User: The target is a type II toxin-antitoxin system PemK/MazF family toxin from Acidimicrobiales.

Target sequence: MIETGEVHLADVNEERRRLVLVVSTSSFHQRSNRVLVAPQIMGAPEDVALPWRVQVDTTVFAIDRMRTVPIERLLERVDRAPSTTCAAIRRAVRFIA

Starting binder: NSSSSSDSKLYKKLRDLVEWYKEEAEKTDSKKIKKLAKYLEEVLEESGGNAKIIKKRLEKELLKKFKGRFPRSILSYLLSN

Here is the predicted structure of the unmutated complex.
Amino acid sequence: MIETGEVHLADVNEERRRLVLVVSTSSFHQRSNRVLVAPQIMGAPEDVALPWRVQVDTTVFAIDRMRTVPIERLLERVDRAPSTTCAAIRRAVRFIA
Amino acid sequence: NSSSSSDSKLYKKLRDLVEWYKEEAEKTDSKKIKKLAKYLEEVLEESGGNAKIIKKRLEKELLKKFKGRFPRSILSYLLSN
């Protein structure tokens, strides 16, 4: 079962696999067979200091670049989010929605 | 030209950013983040919430005081519809 705030290695139709942060809820995944994900980004520390970004450990995810993907694109869970990650995701979404 | 709805959005967006950056400034040793939080709060307070004054200050000062990509992103966020 894939849950909000999990970090997964994903195949997003790019040359290399990417880490993604799960934004959508498990009930959505079950009903739709899709997952809303925010991709990791690379960049200067300035990019991590924006409200529409969420940092989990040392990896920064761009909530402003969310997309839906089929659940099969999530290849492996590589991290369990801290208890505050879901709140951080919701807050980031509110800045852009 | 500017409507009360548009002015209300700028004030609200700035208020939300000030809150966010004040929290970030408490979590970090970054002098840049602390300076940004202080600057944005100063703009909010000294303008008395007046959207015309807020906009004028941000357009003249933000990119001069802070270099890099994220000041442009902040300015775009605040001044967009």

Advisor: All structures and effects here are computational predictions, judged at the binding interface rather than measured.

User: The first trial makes R69Q and F70W in binder helix 4. Arg69 grazes target Asp47, and Phe70 rests against target Glu46 and Leu50. What happens?

Advisor: The pair is predicted to be neutral, so the starting design remains the template, the best so far. Trp70 keeps Leu50 and hydrogen-bonds to the target's Ala49 backbone, while Gln69 has no lasting contact. Gains and losses may cancel.

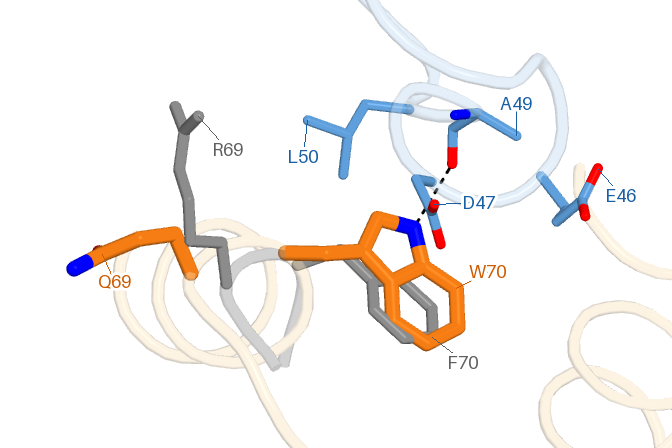
R69Q and F70W near target Glu46, Asp47, Ala49 and Leu50, with old side chains gray, new ones orange and target residues blue. In every panel, a dashed line is a polar contact in that particular model; the text follows the consensus of the predictions, so the two can differ.

User: What about K12Q, E24Y and F70M? Of the old residues, only Phe70 steadily touches the target.

Advisor: Predicted affinity increases, and all three enter the template. Gln12 makes no steady contact, but Tyr24 reaches target Ala49, and Met70 meets Ala49 and Leu50. Covering this nonpolar loop probably helps, though no substitution is isolated.

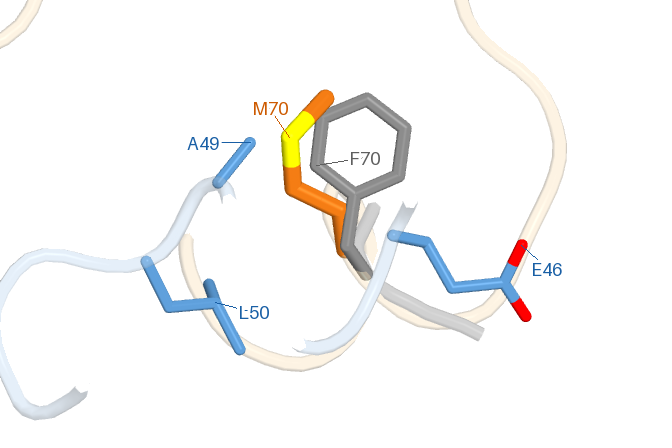
F70M beside target Glu46, Ala49 and Leu50.

User: Next are D16S and Y21L in helix 1. Asp16 leans on target Phe95, while Tyr21 touches target Ala49 and hydrogen-bonds to its backbone.

Advisor: They are predicted to be deleterious, and no reliable pose emerges. Leucine cannot supply tyrosine's hydrogen bond, which may contribute.

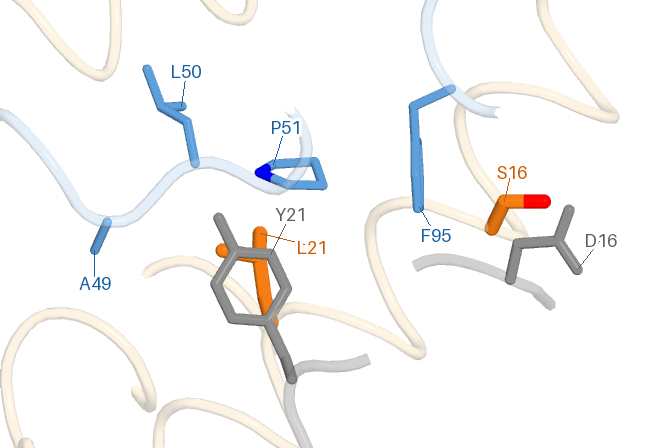
D16S and Y21L with target Ala49, Leu50, Pro51 and Phe95.

User: And Y21D with Y77F? Tyr21 holds target Ala49, and Tyr77 in helix 4 lies against target Trp52 and Phe95.

Advisor: Predicted affinity decreases sharply, with the binder's placement uncertain. Aspartate may be too short and too charged for the nonpolar loop.

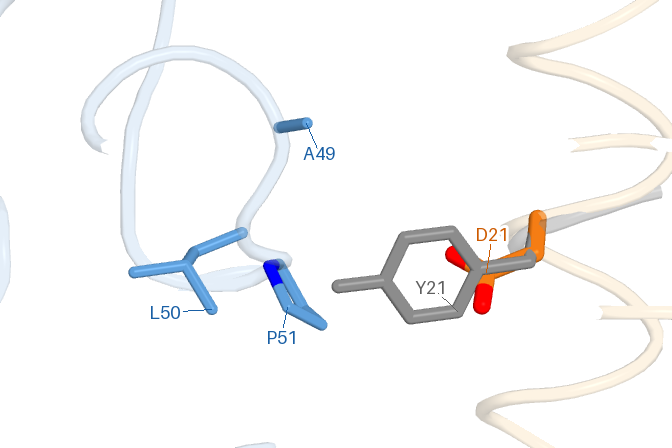
Y21D, overlaid on the template's pose, with target Ala49, Leu50 and Pro51.

User: How do D16F and I33M fare? Asp16 contacts target Phe95, and Ile33 in helix 2 brushes target Ala49.

Advisor: The variant is inferior by the score. Both contacts persist, and binder Tyr21 even gains target Pro51, so the contacts leave the decline unexplained.

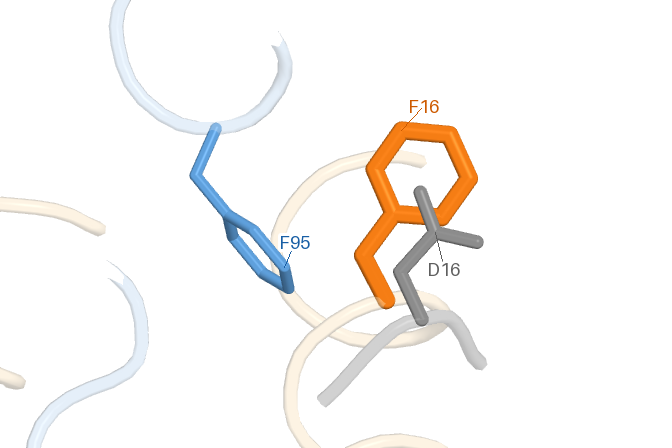
D16F beside target Phe95.

User: Now take W20F, Y24L and Y77F. Trp20 in helix 1 spans target Ala49, Leu50, Pro51, Arg91 and Phe95; Tyr24 covers Ala49; Tyr77 meets Trp52 and Phe95.

Advisor: The combination is computed to be unfavorable. Phe20 loses Ala49 and Phe95, Phe77 loses Phe95, and both Leu24 and binder Tyr21 loosen from Ala49. Smaller side chains likely leave gaps that a new salt bridge from binder Lys32 to target Asp47 cannot offset.

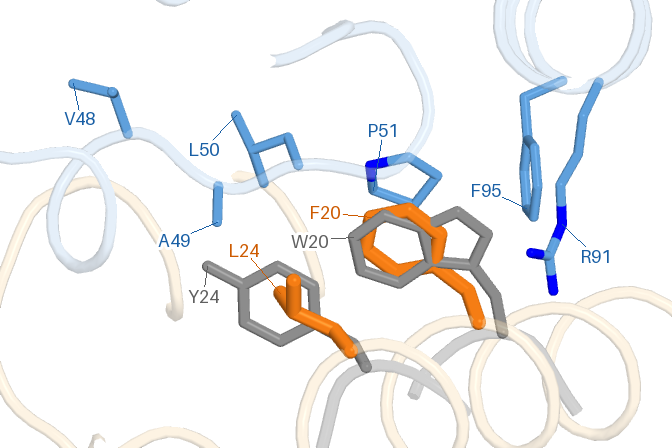
W20F and Y24L with target Val48 through Pro51, Arg91 and Phe95.

User: Suppose those Trp20 and Tyr77 sites take W20Y and Y77F instead?

Advisor: That is predicted to be severely damaging, without a trustworthy pose. As with phenylalanine, a single ring may not cover the surface that tryptophan does.

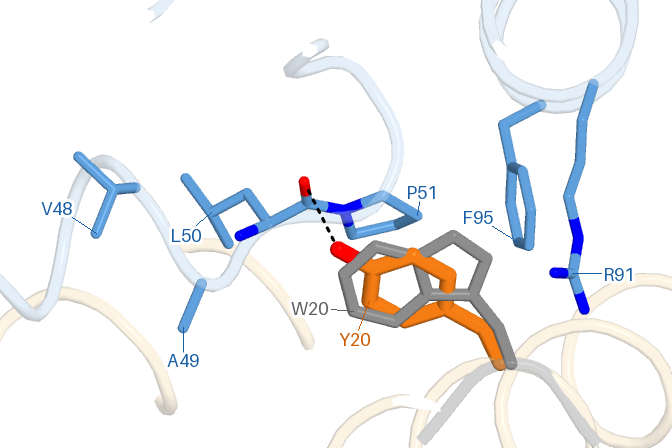
W20Y with target Val48 through Pro51, Arg91 and Phe95.

User: What of E19Y, Y21W and E23R in helix 1? Both glutamates form salt bridges with target Arg91, and Tyr21 bonds to target Ala49.

Advisor: Predicted affinity decreases steeply, and the pose is unresolved. Both acids are gone, Arg23 could repel Arg91, and Trp21 lacks the hydroxyl; any of these may matter.

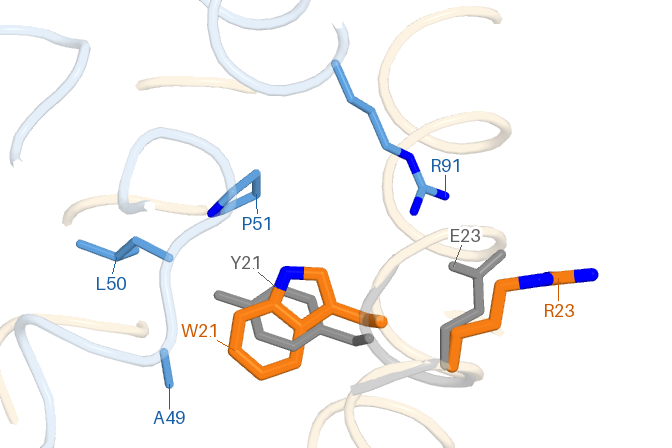
Y21W and E23R, overlaid on the template's pose, with target Ala49, Leu50, Pro51 and Arg91.

User: And E19N with E23P, at those two partners of target Arg91?

Advisor: These are predicted to be deleterious. Asn19 only skims Arg91 and Pro23 loses it, although binder Ile74 gains target Leu50. Lost charge pairing is a likely cause, and proline may also strain the helix.

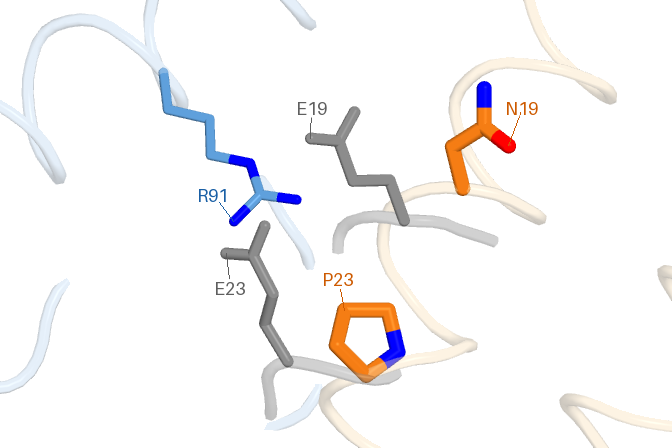
E19N and E23P near target Arg91.

User: Next come L17D and Y21V. Leu17 in helix 1 sits against target Pro51, and Tyr21 against target Ala49.

Advisor: The result is far inferior by the score, with no dependable pose. Burying a charge beside proline is probably costly, and valine offers neither tyrosine's reach nor its hydroxyl.

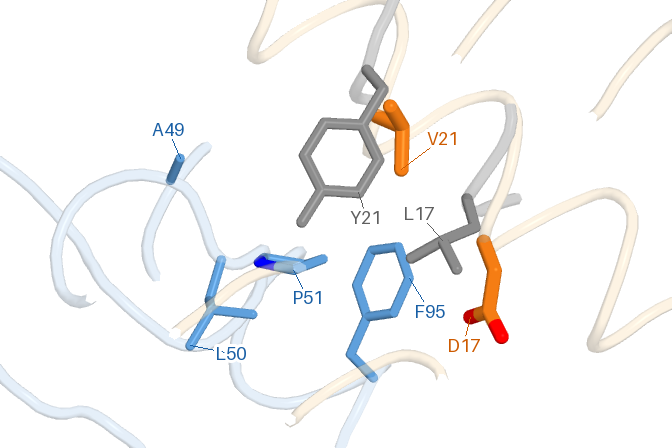
L17D and Y21V, overlaid on the template's pose, with target Ala49, Leu50, Pro51 and Phe95.

User: What if the glutamates bridging to target Arg91 change through E19R and E23L?

Advisor: Predicted affinity decreases. Neither new residue holds a contact, and binder Trp20 also loses Arg91. Since this happens without proline, the acids themselves appear to matter.

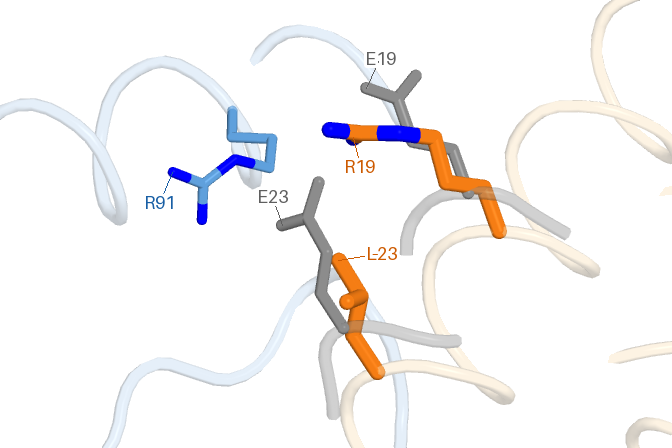
E19R and E23L near target Arg91.

User: How about D16Y and Y21L, where Asp16 meets target Phe95 and Tyr21 bonds to target Ala49?

Advisor: They are computed to be strongly unfavorable, and placement is again uncertain. Leu21 has now fared poorly beside both a small and a large residue 16, which casts suspicion on losing Tyr21.

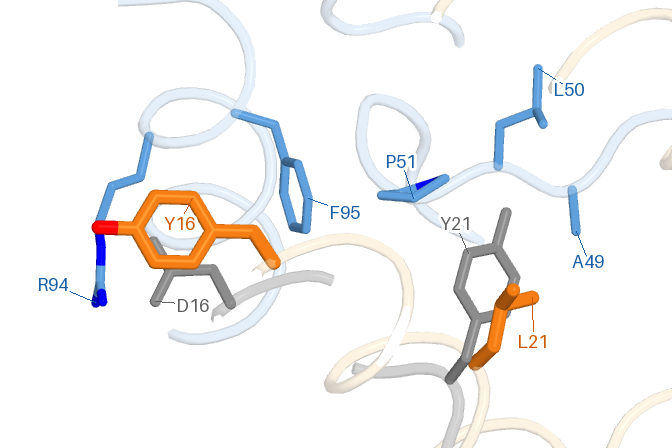
D16Y and Y21L with target Ala49, Leu50, Pro51, Arg94 and Phe95.

User: Consider R69K and Y77R. Arg69 now forms a salt bridge with target Asp47, and Tyr77 rests on target Trp52 and Phe95.

Advisor: The pair is predicted to be damaging. Lys69 touches Asp47 without the bridge. Arg77 keeps Trp52, reaches target Ile96 and pairs with target Asp64, but leaves Phe95. The new contacts apparently do not repay the lost ones.

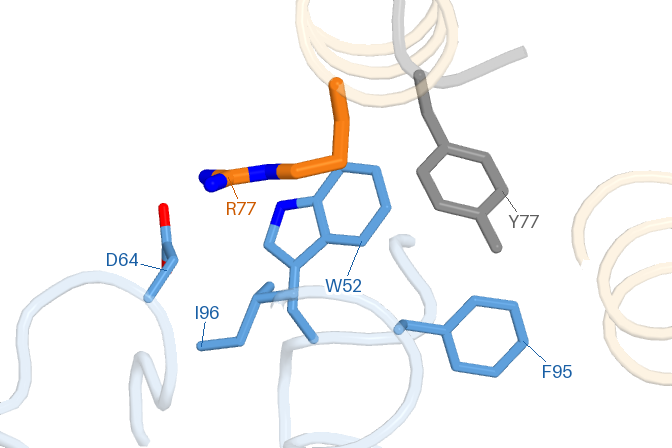
Y77R with target Trp52, Asp64, Phe95 and Ile96.

User: What do K56E and S73T do? Lys56 in helix 3 has no steady target contact, and Ser73 in helix 4 touches target Leu50.

Advisor: Predicted affinity increases greatly, and both join the template. Thr73 contacts target Trp52 as well as Leu50, while binder Met70 lets go of Leu50. Threonine's extra methyl plausibly fills a nonpolar gap, though Glu56 could contribute indirectly without touching the target.

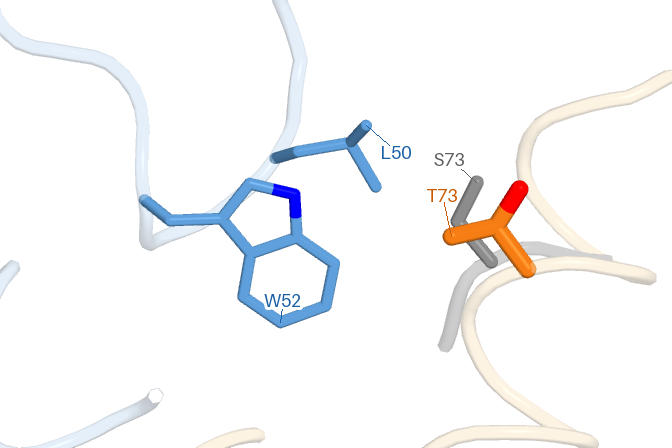
S73T beside target Leu50 and Trp52.

User: Then L17M, E23W and Y77F? Leu17 contacts target Pro51 and Phe95, Glu23 pairs with Arg91, and Tyr77 meets Trp52 and Phe95.

Advisor: This set is markedly inferior by the score. Met17 and Phe77 keep those contacts and binder Tyr21 gains Pro51, but Trp23 hardly reaches Arg91. The missing salt bridge is the clearest suspect, although subtler changes in fit could count too.

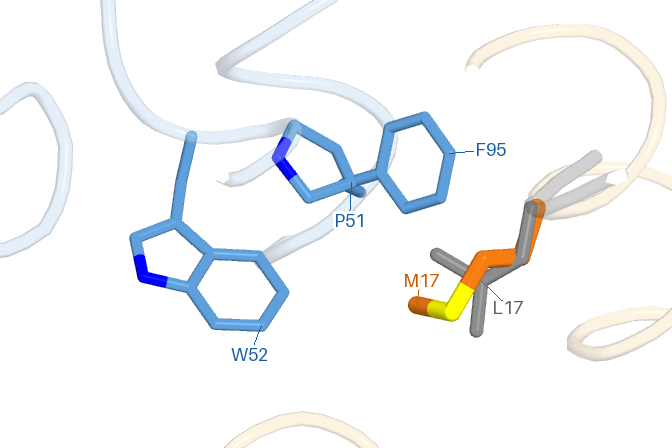
L17M with target Pro51, Trp52 and Phe95.

User: And Y21S with E23S, at the residues bonded to target Ala49 and Arg91?

Advisor: They are predicted to be highly deleterious, leaving no convincing pose. Serine has a hydroxyl, but is probably too short to replace either interaction.

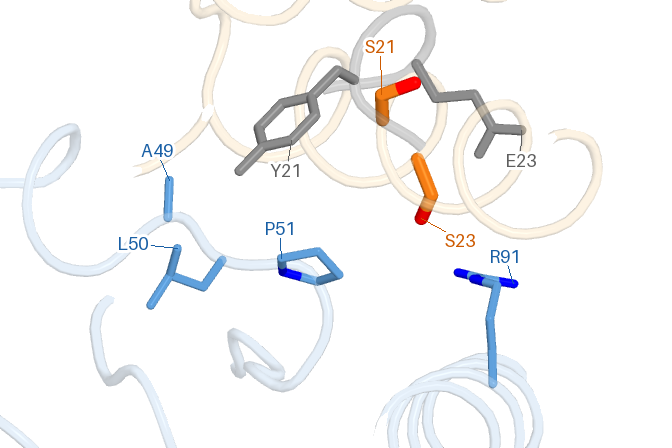
Y21S and E23S with target Ala49, Leu50, Pro51 and Arg91.

User: What about Y21F, I33V and K67N? Tyr21 hydrogen-bonds to target Ala49, Ile33 grazes it, and Lys67, in a binder loop, brushes target Glu46.

Advisor: Predicted affinity decreases. Phe21 touches Ala49 without the bond, Val33 still grazes it, and Asn67 loses Glu46. Binder Trp20 and Tyr77 gain hydrogen bonds to the target backbone and Met70 shifts to Leu50, but Trp20 loses packing against Ala49 and Phe95. The ring at 21 may preserve a pose that the hydroxyl refines.

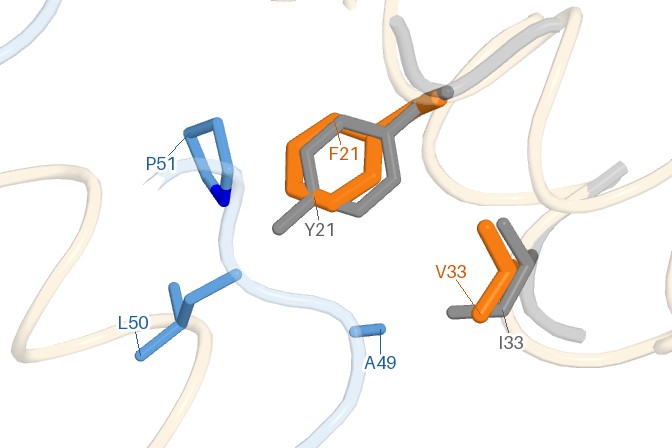
Y21F and I33V with target Ala49, Leu50 and Pro51.

User: Now L17A, Y24V and I74E. Leu17 lies against target Pro51 and Phe95, Tyr24 covers Ala49, and Ile74 lightly touches Leu50.

Advisor: These are computed to be very unfavorable, with no reliable placement. Shrinking two side chains and putting a charge beside Leu50 probably undermines the hydrophobic interface.

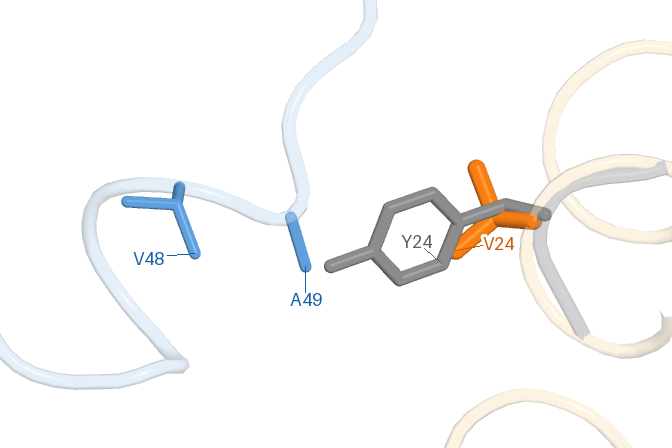
Y24V, overlaid on the template's pose, with target Val48 and Ala49.

User: How do K32R and K67P turn out? Lys32 in helix 2 and Lys67 both just brush target Glu46.

Advisor: They are predicted to be advantageous, and the template takes both. Arg32 forms a salt bridge with Glu46, Pro67 makes no steady contact, and binder Met70 shifts from target Ala49 to Leu50. Arginine's broad charged tip may pair better here, while proline might stiffen the loop.

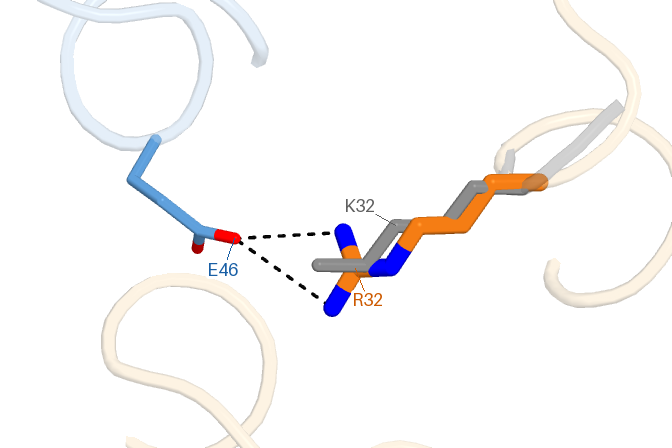
K32R beside target Glu46.

User: Which design is best overall, and what does this target want?

Advisor: The latest template, carrying K12Q, E24Y, K32R, K56E, K67P, F70M and S73T, is far superior to the start by the score and has a confidently predicted interface.

Final binder: NSSSSSDSKLYQKLRDLVEWYKEYAEKTDSKRIKKLAKYLEEVLEESGGNAKIIKERLEKELLKKFPGRMPRTILSYLLSN

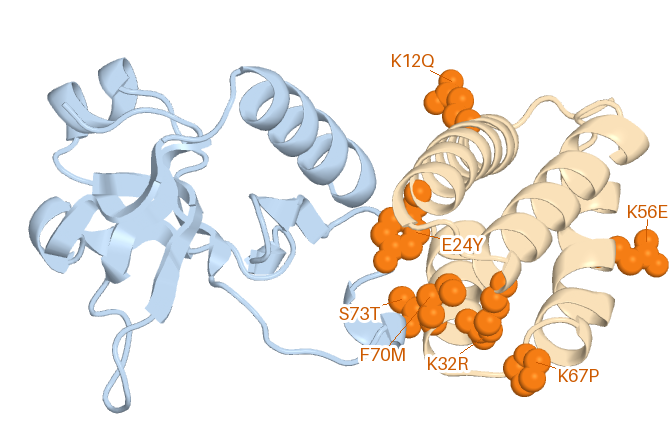
The final complex, with the target pale blue, the binder pale orange and side chains that differ from the start as orange spheres.

The predictions favor hydrophobic coverage of the target's Ala49 to Trp52 loop and Phe95. On the binder, that means a broad Trp20 at the center, nonpolar Leu17, Met70 and Ile74, a compact Thr73, and aromatic Tyr24 and Tyr77. Tyr21 appears to need both its ring and its hydroxyl to engage the Ala49 backbone.

Around that core, they favor complementary charges: acids at binder positions 19 and, especially, 23 near target Arg91, with binder Arg32 facing target Glu46 and binder Arg69 facing target Asp47.

They disfavor shrinking the aromatics, replacing Tyr21, adding charge to the nonpolar core, or removing the acids near Arg91. Because every trial combines substitutions, these preferences for individual positions remain inferences.